# Designing a minibinder against the copper chaperone PCu(A)C

The target is the copper chaperone PCu(A)C from Betaproteobacteria.

Target sequence: MISIQRLKLCGLLFTLFCAGAAQAQTVTVRDAWIRGTVQGQSATGAFMELTAKAHARLVAASSPVAGVAEVHNMRMENGVMRMFPVAGIDIPAGRSVKLASGGYHVMLMQLQKPLNAGDKVPLSLTFELADKKRETVELSVEVRDVRGQPVKSHHGH

Starting binder sequence: QNLYYYVFAAMNQMADMADAYEENGSFDKLDDKIKAFIKQMEEFVKNSSDDEIKQEGENFESFLEGLGNPEFYKEMREIMAELFEKYRKQ

Co-folded model of the target and the binder:
């Protein structure tokens, strides 16, 4: 005869799993956009503002539109703009970090077709938290024109 | 890999220069940006094959046109044309 005690234990464990799955998001992404491309262009960048409730580190990015995505920085060296992959971008607790032209960005490479202004592109960002756990943020990111201007609606933005 | 980095750097500089050109209404006060761009294009040319230069040069021209300023486009085309001709003779 299976006891009521065993059935109650299974219900408790199920409740704990559900409660654990409702953890609050640590990193907020604002104003994410991708620079639009011309025909034949094989690389572009994604830009955004990152804010974290607790210290986090952006360590990876991916998108189905790009064969390779990397977390990058750029700086001027001897009059030449050099860009390079980084292991991550630190986001201090309660601070904003801007990924913008001339600095940190997400590089999207091996593009198979043009990204046109007004397109929505899936972008997955992976953050490493202080306890070494990982948190993934899934975005639908607007492609802007080559100037970084958003597509205007019928009567302007 | 290196080609993607050169392409991305060049196009970002083109967009930044276009914004600065529209703010100033001319190429005045853009000398440092133009000098940096010329040096960036020299690095691209020195590190690229003839086929890559031809293909990416066409992409750069299309990108410049897409920035939406005909006077800026004309001037930048002339800068790139002089640059590519200079390095073909080396």
């Amino acid at each position: 005869m299976i006891s009521i005690q065993r059935l109650k234990l299974c219900g408790l464990l199920f409740t704990l799993f559900c409660a654990g799955a409702a953890q609050a998001q640590t990193v907020t992404v604002r104003d994410a956009w991708i620079r639009g491309t011309v025909q034949g262009q094989s690389a572009t960048g994604a830009f955004m503002e990152l804010t974290a409730k607790a210290h986090a580190r952006l360590v990876a990015a991916s998108s189905p539109v790009a064969g390779v995505a990397e977390v990058h920085n750029m700086r001027m060296e001897n009059g030449v703009m050099r860009m390079f992959p980084v292991a991550g971008i630190d986001i201090p607790a309660g601070r904003s970090v801007k990924l913008a032209s001339g600095g940190y960005h997400v590089m999207l490479m091996q593009l198979q077709k043009p990204l046109n202004a007004g397109d929505k592109v899936p972008l997955s960002l992976t953050f490493e938290l202080a306890d070494k756990k990982r948190e993934t943020v899934e975005l639908s990111v607007e492609v802007r024109d080559v100037r970084g201007q958003p597509v205007k609606s019928h009567h302007g933005h | 890999q290196n080609l993607y980095y050169y392409v991305f750097a060049a196009m970002n500089q083109m967009a930044d220069m276009a914004d600065a050109y529209e703010e100033n209404g001319s190429f005045d006060k853009l000398d440092d940006k133009i000098k940096a761009f010329i040096k960036q294009m020299e690095e691209f040319v020195k590190n690229s094959s003839d086929d890559e230069i031809k293909q990416e040069g066409e992409n750069f021209e299309s990108f410049l046109e897409g920035l939406g300023n005909p006077e800026f486009y004309k001037e930048m085309r002339e800068i790139m044309a002089e640059l590519f001709e200079k390095y073909r003779k080396q």

All structures and binding outcomes here are computed predictions, not laboratory measurements.

## Round 1: N59S

Q: If you try N59S in the binder, what do you expect for binding?

A: Essentially no predicted change, so the starting design remains the baseline. Asn59, on binder helix 3, hydrogen-bonds to the backbone of target Gly40, whereas serine only grazes that loop. The bond appears dispensable.

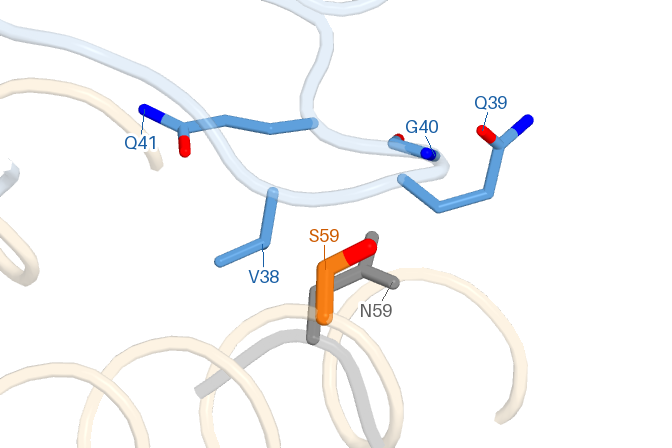
N59S beside target Val38, Gln39, Gly40 and Gln41, with the old side chain gray, the new one orange and target residues blue. Throughout, dashed lines are the polar contacts of just the one model drawn; some don't hold up in repeat predictions, and the text doesn't count them.

## Round 2: S62K

Q: Is the S62K variant predicted to bind better or worse than the baseline?

A: About the same, and it is not kept. Serine and lysine both rest against target Val38 from helix 3, so the added length and charge find no new partner.

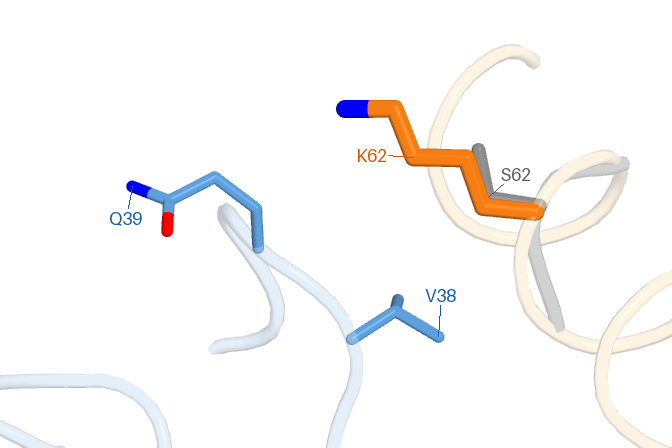
S62K beside target Val38 and Gln39.

## Round 3: F8S, A18E and L67Y

Q: Are F8S, A18E and L67Y together enhancing, neutral or detrimental for predicted affinity?

A: Strongly detrimental, and the baseline stays. Binder Phe8, on helix 1, lies against target Thr44, Gly45, Met83, His105 and Met107, while binder Ala18 and Leu67 both meet target Arg147. The variant cannot be placed reliably on the target. Losing the aromatic ring is a plausible cause, though its effect is not isolated.

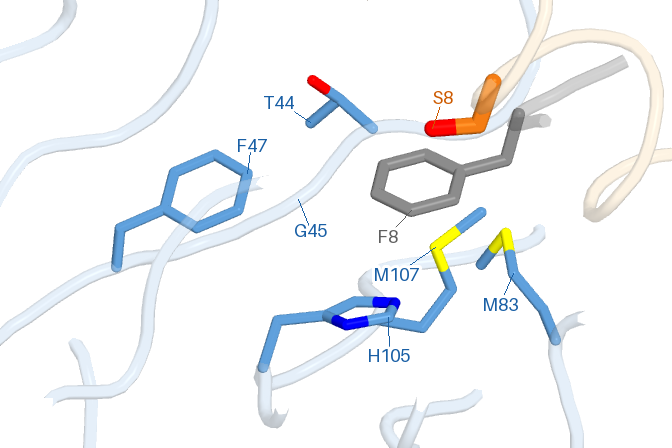
F8S among target Gly45, Phe47, Met83, His105 and Met107.

## Round 4: F8L, A15M and F63L

Q: Is modelled binding preserved, improved or reduced following F8L, A15M and F63L?

A: Greatly reduced, so none is kept. Leucines replace the rings of binder Phe8 and Phe63, the latter lying against target Arg35, Val38 and Val146. Methionine adds bulk where binder Ala15 only skims the target. No dependable bound structure emerges, which suggests that hydrophobic character without the matching shape is insufficient.

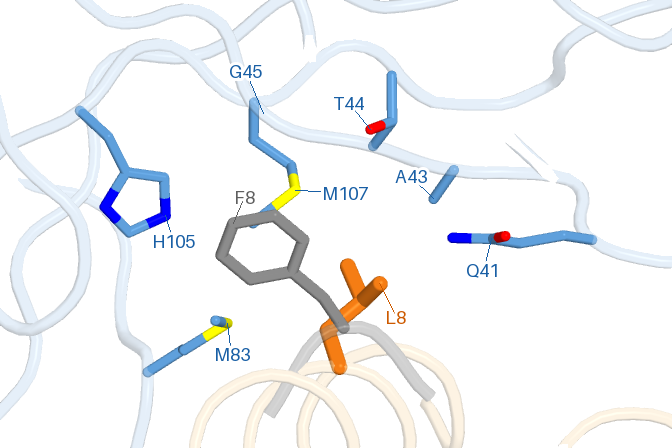
F8L among target Ala43, Gly45, Met83, His105 and Met107.

## Round 5: A9S

Q: Would dropping A9S from the panel mean missing a better binder?

A: No, drop it; predicted binding declines. Ala9 on binder helix 1 lightly brushes target Met81 and Met83, and serine also brushes target Met74. The contacts change little, but a hydroxyl may be costly to bury among methionines.

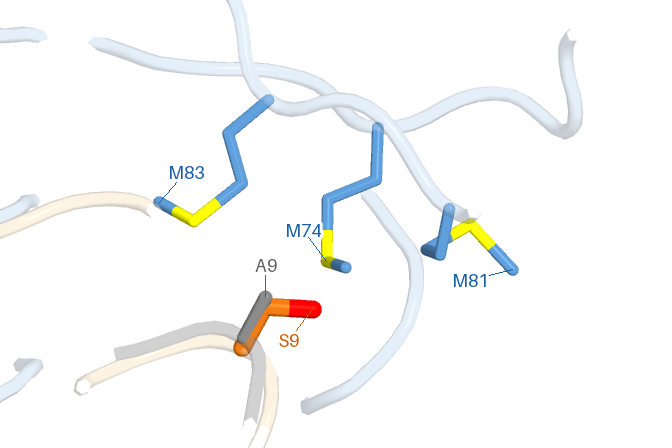
A9S beside target Met74, Met81 and Met83.

## Round 6: Y5E

Q: How would you characterise the impact of Y5E on the modelled bound state?

A: It is destabilised, and tyrosine stays. Tyr5 on binder helix 1 hydrogen-bonds to target Glu70 and covers target His72, Met83, Pro85, Met107 and Met109. Glutamate retains only His72 and Met83, and its negative charge probably sits poorly near Glu70.

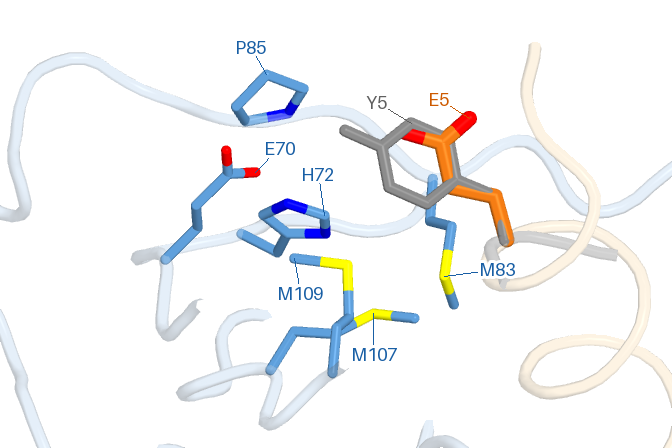
Y5E beside target Glu70, His72, Met83 and Pro85.

## Round 7: F63A

Q: What outcome for binding do you anticipate from F63A?

A: A steep predicted decline, so the baseline holds. From helix 3, binder Phe63 presses on target Arg35, Val38 and Val146, whereas alanine scarcely reaches Val38. Binder Glu22 also loses its salt bridge to target Arg147. This lone substitution points to the ring as an anchor.

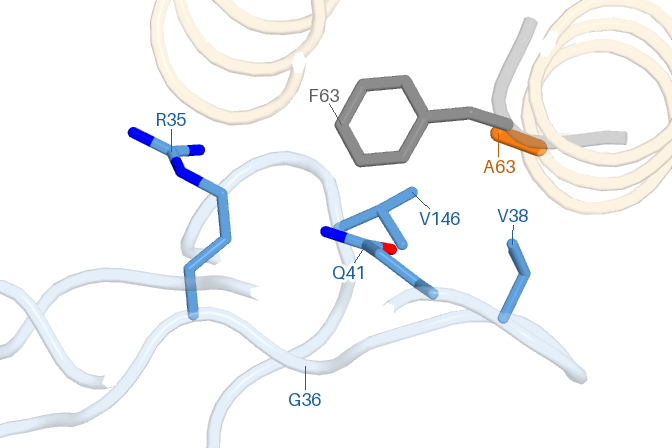
F63A beside target Arg35, Val38 and Val146.

## Round 8: N59D and F63Q

Q: With N59D and F63Q, should the design bind better or worse than the baseline?

A: Far worse in the prediction, and both are discarded. No trustworthy placement emerges, so the new contacts are unknown. Given round 7, putting polar glutamine in place of binder Phe63 beside the target's valines is the likelier cause, though aspartate may contribute.

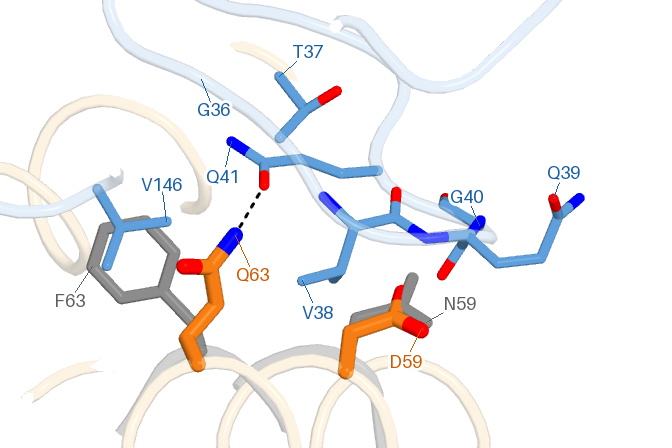
F63Q and N59D beside target Val38, Gly40, Gln41 and Val146.

## Round 9: Y5Q, F8Y and A18M

Q: How would you classify the effect of Y5Q, F8Y and A18M on computed affinity?

A: Severely detrimental, leaving the baseline unchanged. Binder helix 1 loses the Tyr5 ring, gains a hydroxyl at position 8 near the target's methionines, and grows bulkier near target Arg147. The modelled complex is too uncertain to show which change matters.

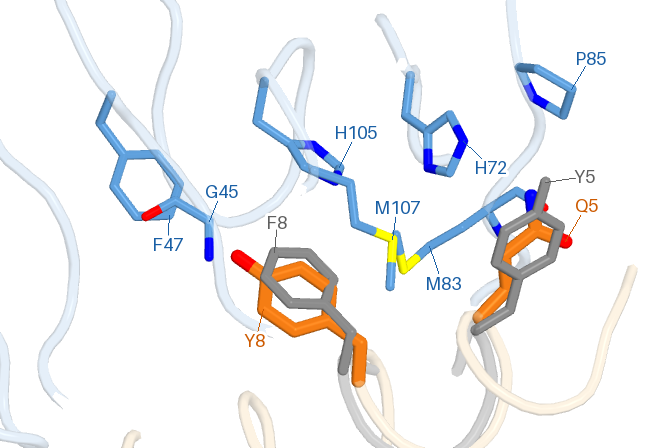
F8Y and Y5Q among target Phe47, His72, Met83, His105 and Met107.

## Round 10: Y4L, Y5V and K39S

Q: Do Y4L, Y5V and K39S preserve, improve or reduce predicted binding?

A: They reduce it sharply and are set aside. Binder Leu4 only skims the target around Ser42 and Ala43, where Tyr4 sits snugly, and binder Val5 keeps only target Met83. On helix 2, Ser39 lacks lysine's hydrogen bond to the backbone of target Asn78. Binder Asn59 also loses its bond to target Gly40. These losses probably add up.

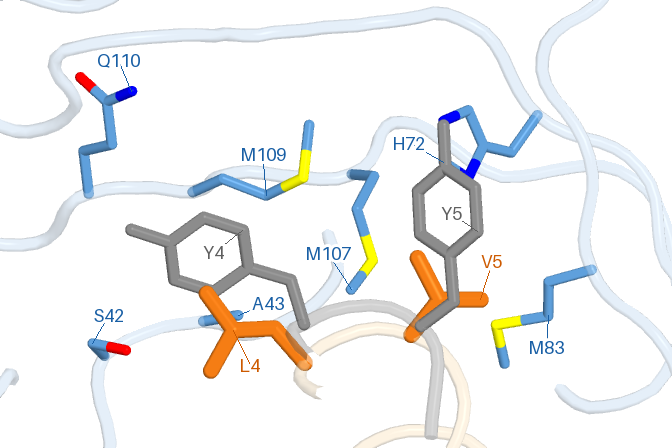
Y5V and Y4L beside target Ser42, Ala43, His72, Met83 and Met109.

## Round 11: Q40N and N59I

Q: Would leaving out the variant with Q40N and N59I mean missing a better binder?

A: Yes; it is predicted to bind better and becomes the baseline. On helix 2, the shorter Asn40 preserves the hydrogen bond to the backbone of target Met81. Binder Ile59 trades a backbone hydrogen bond for packing across target Gly40 and Gln41. Elsewhere, binder Asn12 gains a hydrogen bond to target Ser101, and binder Ala36 meets target Met76. The fit seems closer, but neither substitution can be credited alone.

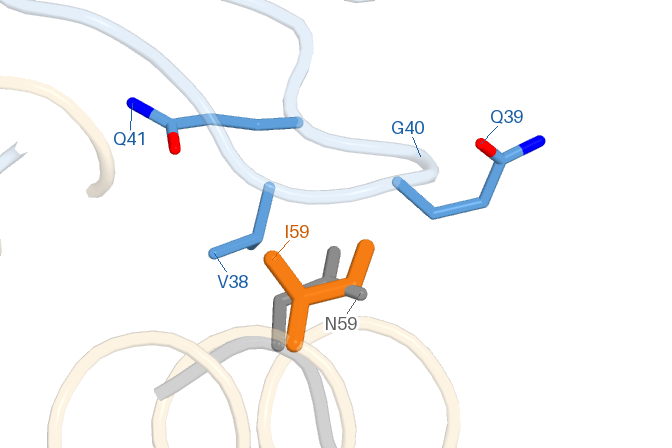
N59I beside target Val38, Gln39, Gly40 and Gln41.

## Round 12: N12F

Q: What does N12F do to the modelled bound state?

A: It stabilises it, and Phe12 joins the baseline. Asn12 on binder helix 1 hydrogen-bonds to target Arg35 and Ser101. Phenylalanine instead settles against target Gly45, Phe47, Met74, Met83, His105 and Met107. Burying this largely nonpolar strand surface apparently outweighs the lost bonds. Its neighbours adjust too: binder Phe8 takes over target Ala43 and Met109 from binder Tyr4, and binder Tyr6 reaches target Val80.

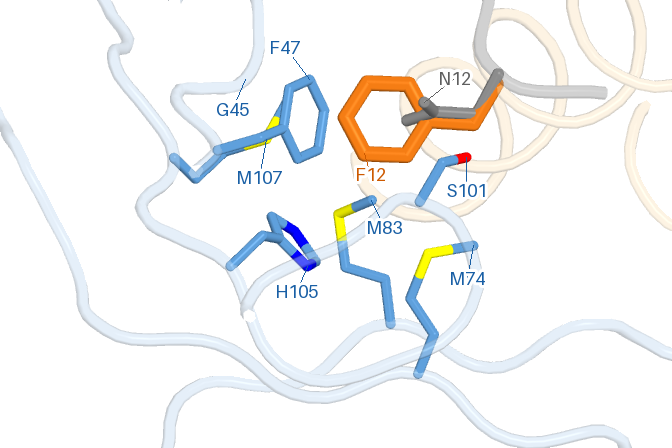
N12F among target Phe47, Met74, Met83, His105 and Met107.

## Round 13: E22Q

Q: If you try E22Q, what do you expect for binding?

A: Essentially no predicted change, and glutamate stays. In this baseline, Glu22 on binder helix 1 leans on target Arg147, while glutamine hydrogen-bonds to it. A negative charge seems unnecessary at this position.

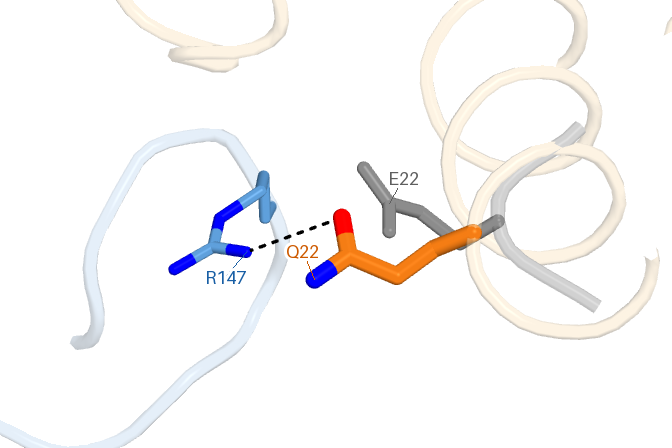
E22Q beside target Arg147.

## Round 14: K39Q and I59L

Q: Is a variant with K39Q and I59L expected to bind better or worse than the baseline?

A: Worse, so neither is kept. Binder Gln39 touches target Gly79 just as lysine does, while binder Leu59 holds target Gln41 but loses Gly40. Isoleucine's branching may suit this loop better, although the paired change leaves that uncertain.

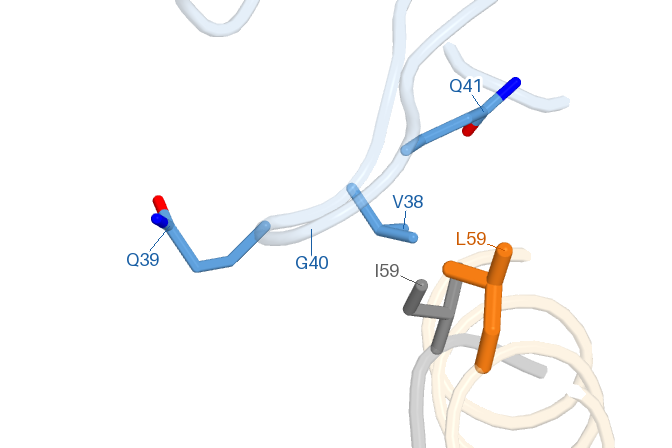
I59L beside target Val38, Gln39, Gly40 and Gln41.

## Round 15: N40M

Q: Is N40M enhancing, neutral or detrimental for predicted affinity?

A: Detrimental, and asparagine stays. Methionine's side chain cannot reproduce the hydrogen bond from binder Asn40 to the backbone of target Met81, and it makes only glancing contact. Both glutamine and asparagine form that bond, suggesting that this strand favors an amide partner.

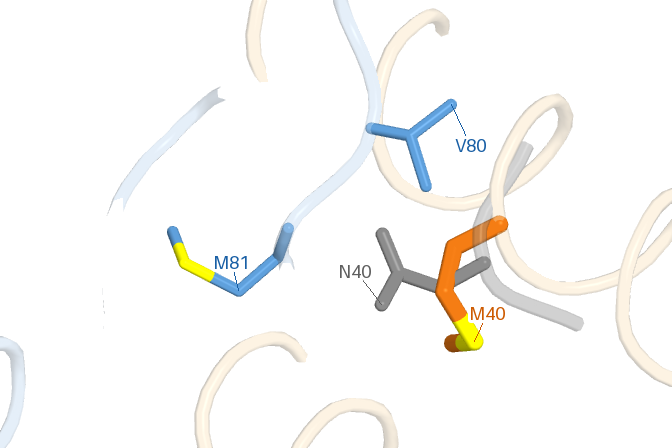
N40M beside target Val80 and Met81.

## Round 16: F12N, M17I and I59N

Q: Is computed binding preserved, improved or reduced following F12N, M17I and I59N?

A: Greatly reduced, so the baseline stands. Binder position 12 exchanges its broad packing for a hydrogen bond to target Arg35, and position 59 returns to bonding with target Gly40. Binder position 17 has no lasting target contact either way. In light of round 12, losing Phe12 probably explains much of the drop.

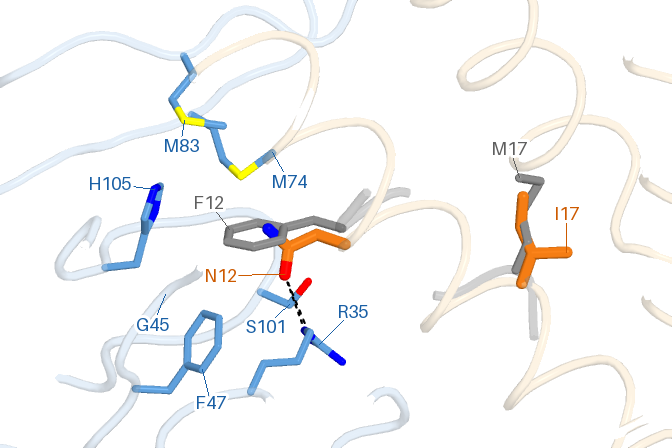
F12N and M17I, shown with target Arg35, Phe47, Met74, Met83 and His105.

## Round 17: L3P, F8W and G57F

Q: Would dropping the variant with L3P, F8W and G57F mean missing a better binder?

A: Yes; predicted binding improves, and all three enter the baseline. Binder Trp8 covers the same target residues as Phe8, namely Ala43, Met83, Met107 and Met109, perhaps more fully. Binder Phe63 also regains target Val38. Binder positions 3 and 57 make no sustained target contact before or after, but could influence helices 1 and 3. The contacts do not settle which substitution helps.

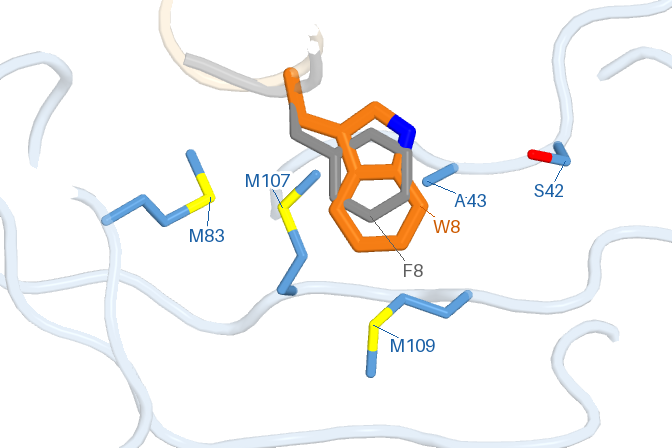
F8W among target Ala43, Met83, Met107 and Met109.

## Round 18: Y5L

Q: How would you characterise the impact of Y5L on the modelled bound state?

A: It is about as stable as before, and tyrosine stays. Binder Leu5 keeps target Met83 but gives up His72, Pro85 and the hydrogen bond to Glu70. Compared with Y5E, this suggests that nonpolar contact matters more than that bond, though the baseline has changed since then.

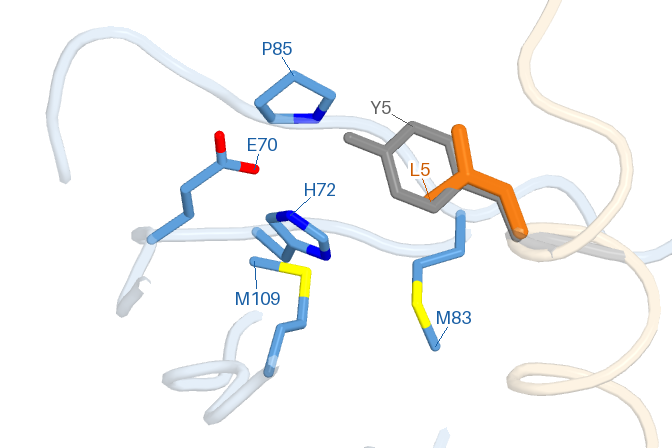
Y5L beside target Glu70, His72, Met83 and Pro85.

## The final design

The best design is the one from round 17, carrying L3P, F8W, N12F, Q40N, G57F and N59I. It is predicted to bind far better than the starting design, with a confidently modelled interface.

Final binder sequence: QNPYYYVWAAMFQMADMADAYEENGSFDKLDDKIKAFIKNMEEFVKNSSDDEIKQEFEIFESFLEGLGNPEFYKEMREIMAELFEKYRKQ

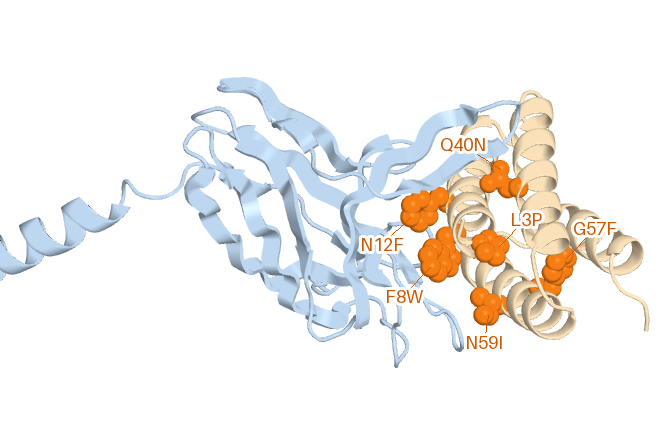
The whole final complex, with the target pale blue, the binder pale orange and side chains that differ from the start as orange spheres.

## What this target wants from a binder

The predictions favor large aromatic side chains on the target's methionine-rich strands. Binder Phe12 has the clearest support, while Trp8 covers the adjoining surface and belongs to a favorable combination. Nearby, binder position 9 prefers alanine to serine, and position 5 accepts tyrosine or leucine.

Binder Phe63 appears to supply another anchor, against target Arg35, Val38 and Val146. Around these anchors, the models favor an amide at binder position 40 to bond with the backbone of target Met81, with Asn40 and Ile59 doing well as a pair. Binder Asp19 and Glu22 form salt bridges with target Arg147, although position 22 tolerates glutamine, just as position 62 tolerates lysine.

The predictions argue against shrinking binder Phe63 to alanine, placing glutamate at position 5, or replacing the position 40 amide with methionine. Serine, leucine and tyrosine at position 8 also warrant caution, though each appears only alongside other substitutions.